User: My target is a bacterial ThiS family protein, and my binder is a nanobody.

Target sequence: MPTVHFTANLQRHVACPTTTVEGATVGEVLAAVFDQNPRLRGYVLDEQGAVRKHMNVFVDGQQIRDRVGLGDAVTPASEIYVIQALSGG

Starting nanobody: QWQLVESGGGLVQAGGSLRLSCTASGFSEDDSIRAWYRQTAGNEREWVAFIFDDGFTFYAKSVKGRFTISRDNAKNTVYLQMNSLKPEDTAVYYCATYEYDEDDDTYEAYWGQGTPVTVSS

Structure prediction before any mutation:
Amino acid sequence: MPTVHFTANLQRHVACPTTTVEGATVGEVLAAVFDQNPRLRGYVLDEQGAVRKHMNVFVDGQQIRDRVGLGDAVTPASEIYVIQALSGG
Amino acid sequence: QWQLVESGGGLVQAGGSLRLSCTASGFSEDDSIRAWYRQTAGNEREWVAFIFDDGFTFYAKSVKGRFTISRDNAKNTVYLQMNSLKPEDTAVYYCATYEYDEDDDTYEAYWGQGTPVTVSS
Repeated sequence: MPTVHFTANLQRHVACPTTTVEGATVGEVLAAVFDQNPRLRGYVLDEQGAVRKHMNVFVDGQQIRDRVGLGDAVTPASEIYVIQALSGG
Repeated sequence: QWQLVESGGGLVQAGGSLRLSCTASGFSEDDSIRAWYRQTAGNEREWVAFIFDDGFTFYAKSVKGRFTISRDNAKNTVYLQMNSLKPEDTAVYYCATYEYDEDDDTYEAYWGQGTPVTVSS
């Protein structure tokens, strides 16, 4: 199962410990994360389901290319990192 | 203007160690992600490790347990300690910095020139 990590910046706003979930795309993985932690969704995705401004997702060291459809591929061995940038910096 | 200067590459026997350094200047330090990548001829760059501004580190499976990324913020320098080197670790190693671009809502990647590492059998 893919492993999802969150930066400390995001953890200051919402509890989001490292977790493992099922999924073959970034979108599937994030949906599974939000099923476990519904308060997190609004910090990561906008109302259209795209990654919010100031948020970024990396899969195995590559910044995702599909911020809207979240179709980037994920494997069971993947390490996913969800990053909140500091605003105004 | 910005600079990323890698050093520490060279020739080493299998099982040996090398320490790479990357000194950055001219970047905004907030929200930066410092990274190492490597590239062999005819292939795309392969991710090796990240270190984030909160000190969290992340490694590719092929190097986990053998390589350690660290940073010295006072020197604006990131290190890659490479132990138990194998011939398949032979590559040009690139330092990278991701800097947040508020205008584009993305991290912009900036690359060093690369430092070659050769691991002989």

Where do they meet?

Advisor: The nanobody covers a strand surface that includes target H5, N56, F58 and I83, and reaches the loops around target H54, G61 and A85. All structures and outcomes here are computed rather than measured, with binding changes reflecting how a structure predictor rates each variant's interface. Numbering is sequential along each chain, not by an antibody scheme.

User: What does the nanobody swap Y107G do?

Advisor: Y107, in CDR3, rests against target N56, and its backbone hydrogen-bonds to target Q63. With glycine, predicted binding is reduced, and the mutant has no reliable placement. Losing the ring probably removes packing and loosens the loop, so the starting design stays.

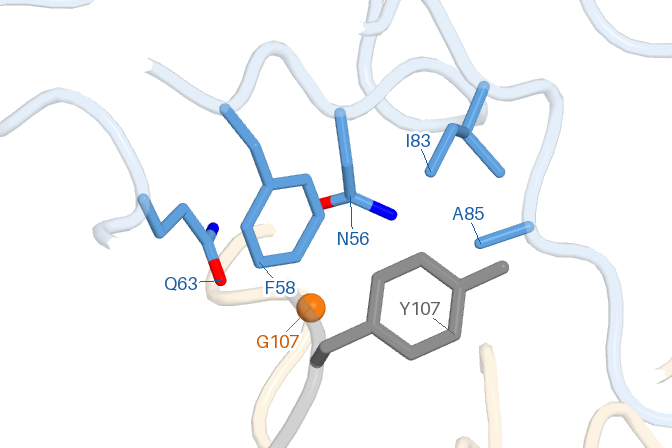
Y107G near target N56, F58 and Q63, with the old side chain gray, the new one orange and target residues blue. Only one of the repeated predictions is pictured each time, with dashes for its possible hydrogen bonds; a bond that most other predictions lack is treated as absent in the text.

User: What about Y100V?

Advisor: Y100, also in CDR3, lies against target H54 and A85 and hydrogen-bonds to the H54 backbone. Predicted binding is about unchanged. Valine only grazes target A85 and S87, and the pose shifts: binder Y107 reaches A85, while binder D105 loses its backbone bond to target R67. Gains may offset losses, and the swap is not kept.

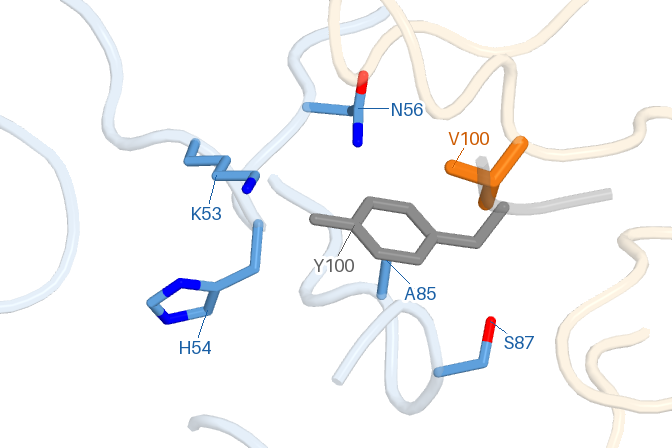
Y100V beside target H54, A85 and S87.

User: And Y107S?

Advisor: This puts a small polar group in place of the ring lying on target N56. The modelled interaction gets weaker, with no dependable pose. A hydroxyl alone apparently cannot stand in for tyrosine.

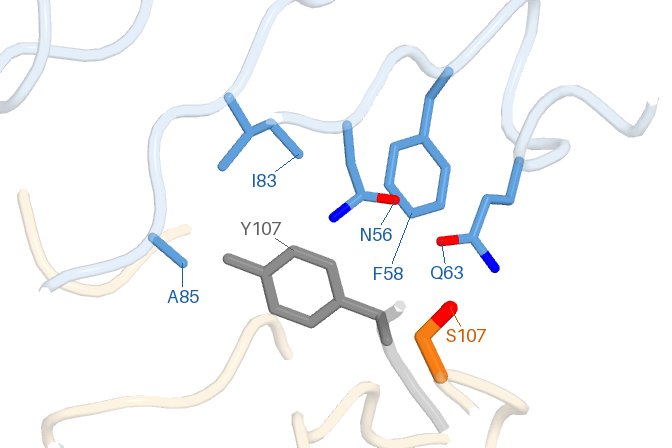
Y107S overlaid on the earlier design's pose, near target N56, F58 and Q63.

User: How does F56L/F58Y fare?

Advisor: Both positions are in CDR2, where binder F56 has no consistent partner and binder F58 touches target H5. The modelled interaction holds about level. L56 brushes target A8, and Y58 sits against target Y81. This may simply trade one aromatic contact for another, though the swaps cannot be judged separately. Neither is kept.

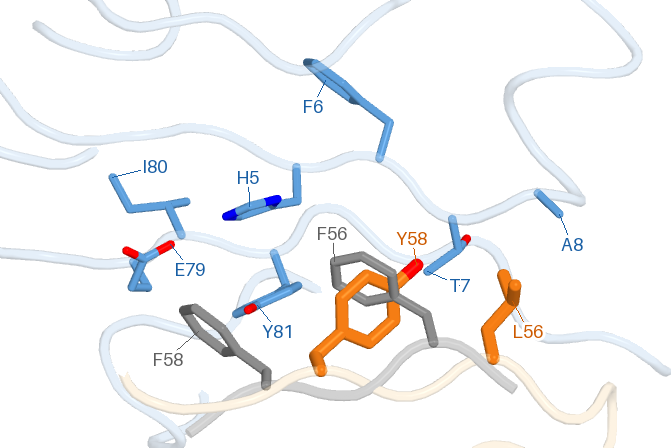
F56L/F58Y with target H5, A8 and Y81.

User: What happens with F52Y?

Advisor: F52, in CDR2, contacts target T7 and I83. Adding the hydroxyl reduces predicted binding, and the mutant cannot be placed with confidence. There may be too little room for a longer side chain with a polar tip.

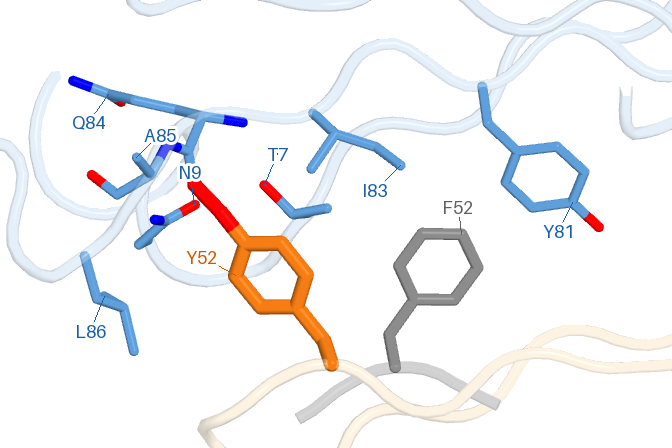
F52Y near target T7, Y81 and I83.

User: What does Y100I do?

Advisor: It removes the tyrosine that meets target H54 and A85. Predicted binding stays much the same. Isoleucine just reaches A85, and binder D105 loses its backbone bond to target R67. A branched hydrophobic residue seems tolerated in this design, but offers no reason to replace Y100.

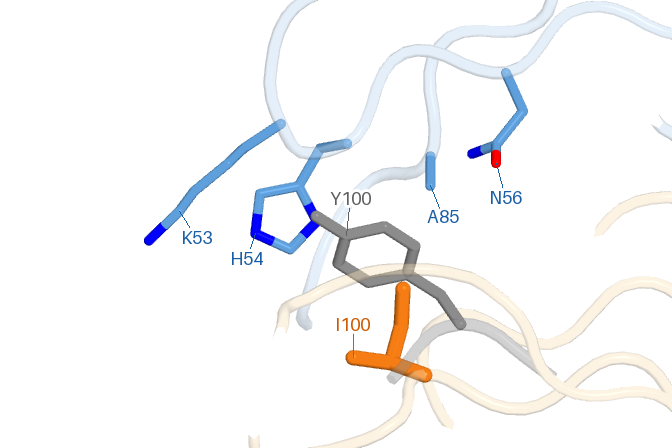
Y100I beside target H54 and A85.

User: And Y98L?

Advisor: Y98, in CDR3, leans on target F58. The modelled interaction gets stronger, making this mutant the best design so far. Leucine keeps that contact, while binder W47 gains target E79 and binder D105 hydrogen-bonds to the target H54 backbone. A smaller hydrophobic side chain may let the surrounding surfaces settle closer.

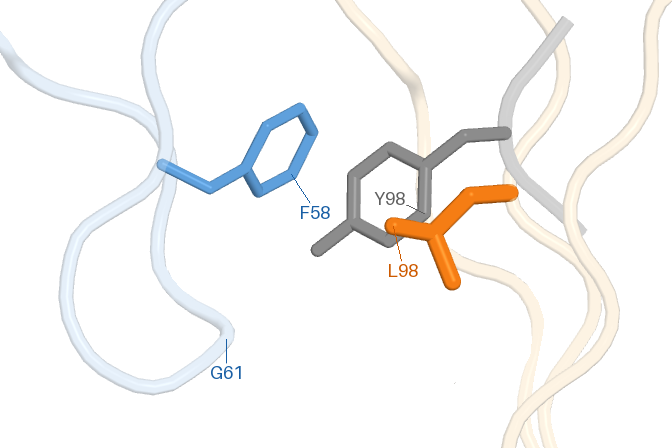
Y98L with target F58 and G61.

User: With L98 carried forward, what does E102D do?

Advisor: In this design, the backbone of CDR3 residue E102 hydrogen-bonds to target K53. Predicted binding is essentially unchanged, so E102 stays. Aspartate keeps that bond and adds one to target H54. The extra bond may earn little because both partners could otherwise bond to water.

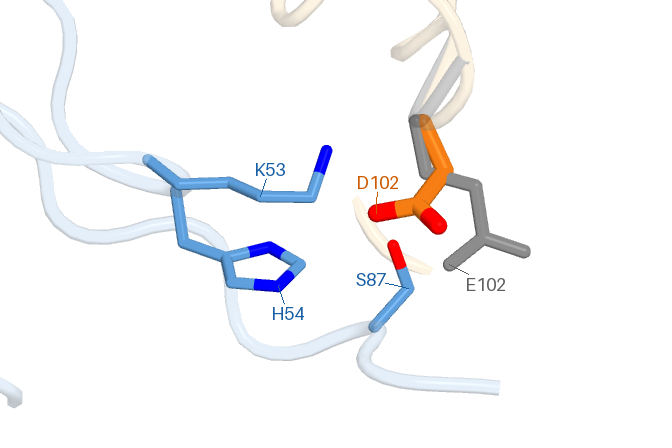
E102D near target K53 and H54.

User: What about Y100M/D105W?

Advisor: Binder Y100 now hydrogen-bonds to target H54 and touches A85. Its CDR3 neighbour D105 forms a salt bridge with target K53 and hydrogen bonds with target H54 and Q63. The pair reduces predicted binding and is dropped. M100 still touches A85 and W105 lies against K53 and H54, but those polar links disappear. Binder Y107 gains packing on target Q63, and binder D31 loses target L86. Nonpolar contact probably compensates poorly for the lost bonds, though neither swap can be blamed alone.

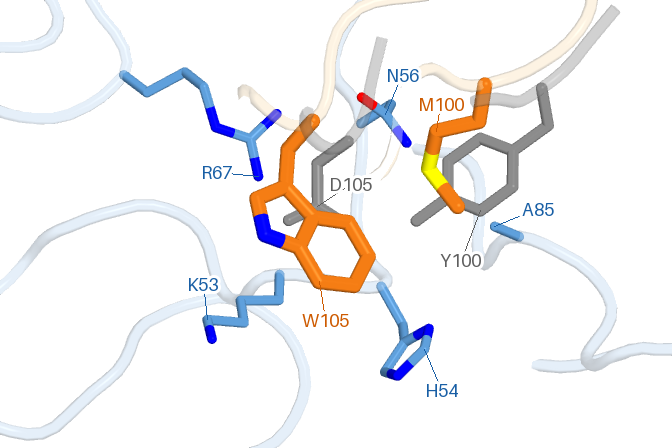
Y100M/D105W with target K53, H54 and A85.

User: How does Y107M fare?

Advisor: Y107 now spans target N56 and F58, with its backbone still bonded to Q63. The modelled interaction gets much weaker, and no trustworthy pose emerges. A flexible hydrophobic chain seems a poor replacement for a flat, rigid ring.

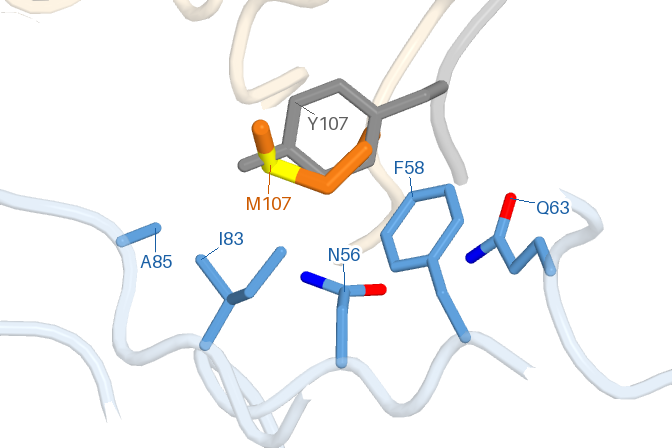
Y107M near target N56, F58 and Q63.

User: And F58W on the nanobody?

Advisor: Binder F58 currently touches target H5, T7 and Y81. Predicted binding hardly moves, and the swap is not kept. Tryptophan spreads across target F58, G61, E79, I80 and Y81 and hydrogen-bonds to E79, but leaves H5 and T7. The broader contact may only repay what is given up.

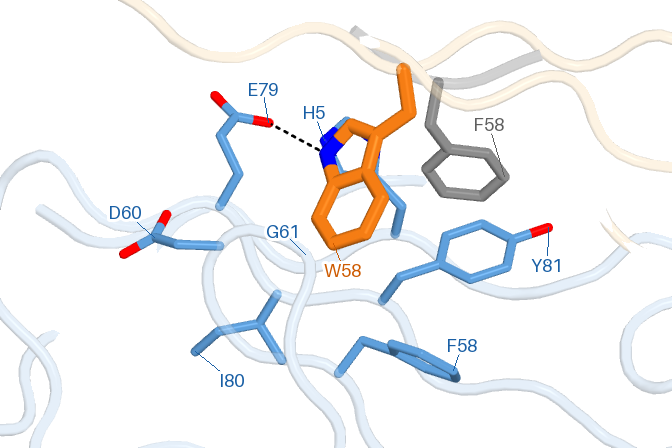
Binder F58W among target H5, F58, E79 and Y81.

User: What does Y100N do?

Advisor: It puts a short amide where tyrosine bonds to target H54 and touches A85. Predicted binding is reduced, and the mutant's placement is uncertain. Asparagine probably offers neither tyrosine's reach nor the hydrophobic surface of valine or isoleucine.

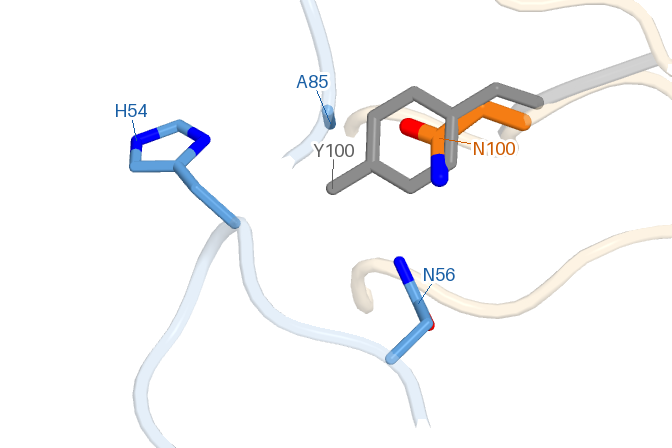
Y100N beside target H54, N56 and A85.

User: And Y100H?

Advisor: Here a smaller, more polar ring replaces the tyrosine facing target H54 and A85. The modelled interaction weakens. Histidine retains the A85 contact but not the H54 hydrogen bond. That loss may matter, although valine and isoleucine manage without it in the design that still has Y98.

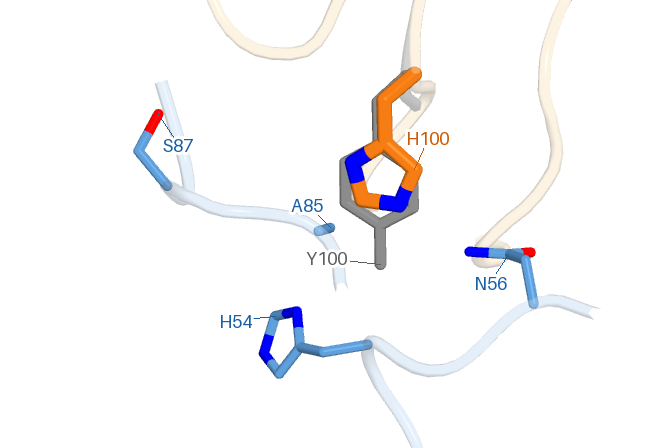
Y100H near target H54, A85 and S87.

User: What about F58I?

Advisor: This replaces the binder ring on target H5, T7 and Y81 with a branched aliphatic group. Predicted binding is improved, and I58 joins L98 in the best design so far. Isoleucine holds H5 and Y81, and binder F56 now also meets Y81. A compact side chain may fit better here, since the F56 contact also appears with tryptophan without any benefit.

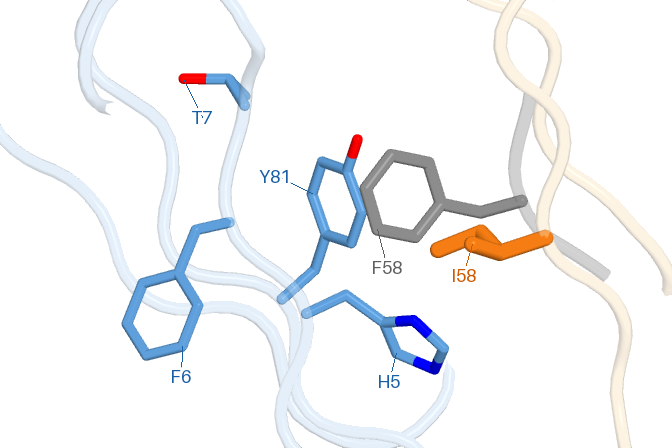
Binder F58I with target H5, T7 and Y81.

User: What happens with Y107F?

Advisor: Y107 now lies across target N56, F58 and I83, with its backbone bonded to Q63. The modelled interaction is about as strong as before, so tyrosine stays. Phenylalanine preserves all those contacts, suggesting that the ring matters and the hydroxyl is dispensable.

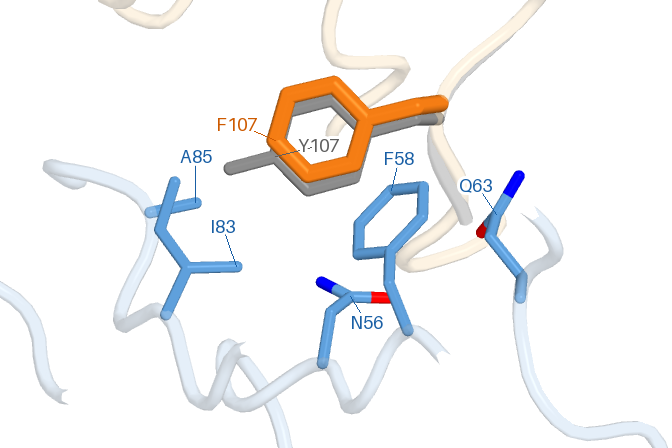
Y107F against target N56, F58, Q63 and I83.

User: And F52S?

Advisor: Binder F52 at this stage rests on target Y81 and I83. Serine strengthens the modelled interaction and is carried forward. It only skims Y81, but binder I33 gains target I83, binder F50 gains Y81, and binder E102 gains target H54. Taken with the tyrosine result, this suggests that a bulky residue here keeps its neighbours from the target.

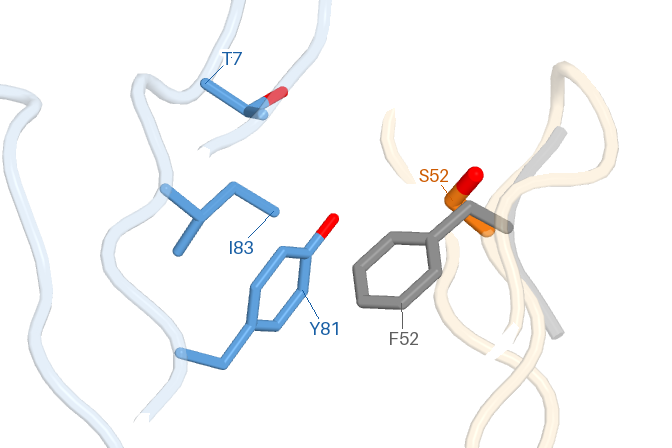
F52S near target T7, Y81 and I83.

User: How does I33L/D54E fare?

Advisor: I33, in CDR1, contacts target F58 and I83, while D54, in CDR2, grazes target A8. Predicted binding improves, and both swaps enter the best design so far. L33 sits against target F58 and Y81, E54 lightly brushes target A8 and N9, and binder D31 loses a hydrogen bond to the target S87 backbone. Leucine's shape may suit the aromatic patch, but the gain can only be assigned to the pair.

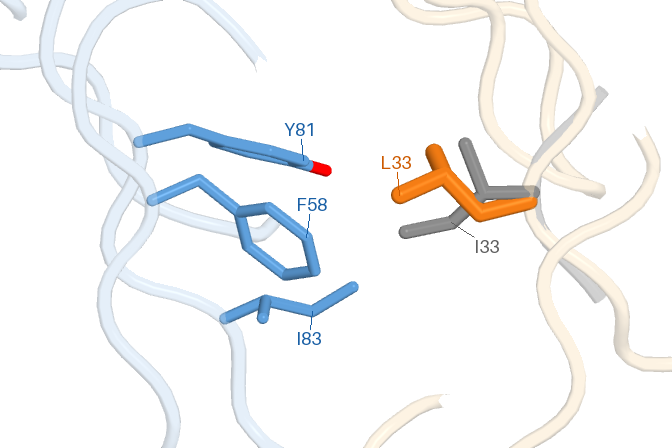
I33L with target F58, Y81 and I83.

User: What does D105N do?

Advisor: Binder D105 makes a salt bridge with target K53, bonds to the H54 backbone, and uses its own backbone to bond to Q63. Predicted binding shows no real change, and aspartate stays. Asparagine keeps the K53 packing and H54 bond but loses the salt bridge and Q63 link, so the charge appears unnecessary.

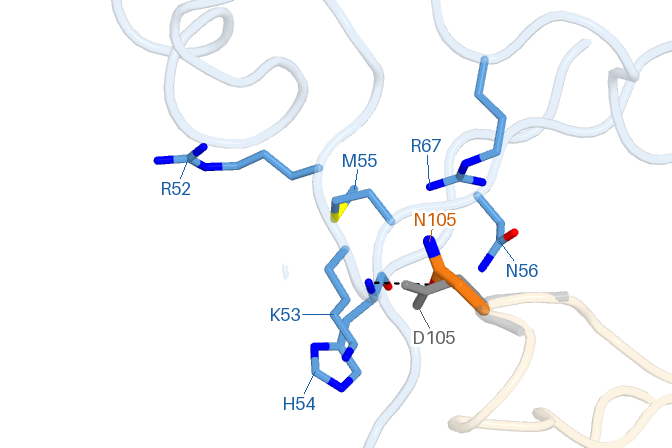
D105N beside target K53 and H54.

User: And E29L?

Advisor: E29, in CDR1, has no lasting contact with the target. Predicted binding is greatly reduced, and the mutant has no reliable pose. The contacts do not explain this, though an effect on the loop's shape is possible.

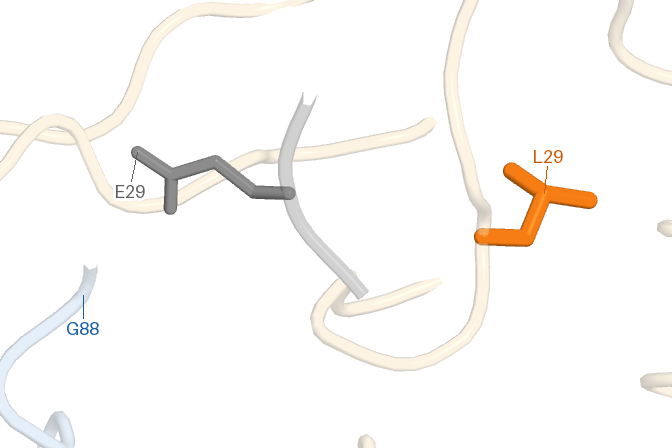
E29L overlaid on the earlier design's pose, with target G88.

User: Which design is best overall?

Advisor: It is the one carrying I33L/F52S/D54E/F58I/Y98L. Its modelled interaction is much stronger than the starting design's, and its interface is predicted with moderate confidence.

Final nanobody: QWQLVESGGGLVQAGGSLRLSCTASGFSEDDSLRAWYRQTAGNEREWVAFISDEGFTIYAKSVKGRFTISRDNAKNTVYLQMNSLKPEDTAVYYCATLEYDEDDDTYEAYWGQGTPVTVSS

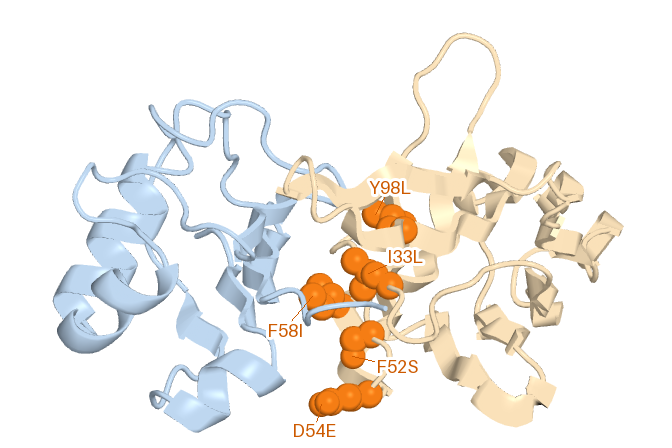
The whole final complex, with the target pale blue, the binder pale orange and the side chains that differ from the start as orange spheres.

User: What does this target want from a binder?

Advisor: The predictions favor closely fitting hydrophobic cover on its strands. Binder L33, F50, L98 and Y107 surround target F58, while binder F56 and I58 cover target H5 and Y81. Compact aliphatic side chains at binder 58 and 98, and a small residue at 52, do better than the aromatics tried there. Position 107 instead calls for a ring, either tyrosine or phenylalanine.

Around that core, framework Y37 and W47 meet the target's G61 loop, and binder K64 pairs with target E79. By target K53 and H54, the predictions favor keeping tyrosine at binder 100, although valine and isoleucine are tolerated in the starting design, and a short hydrogen-bonding residue such as aspartate or asparagine at 105.

They argue against losing the ring at 107, tyrosine at 52, asparagine or histidine at 100, the Y100M/D105W pair, and leucine at 29, despite that position's lack of steady contact. Adding bulk or contacts at a single position does not by itself improve predicted binding. The improvements seem to come from how well neighbouring residues fit the target together.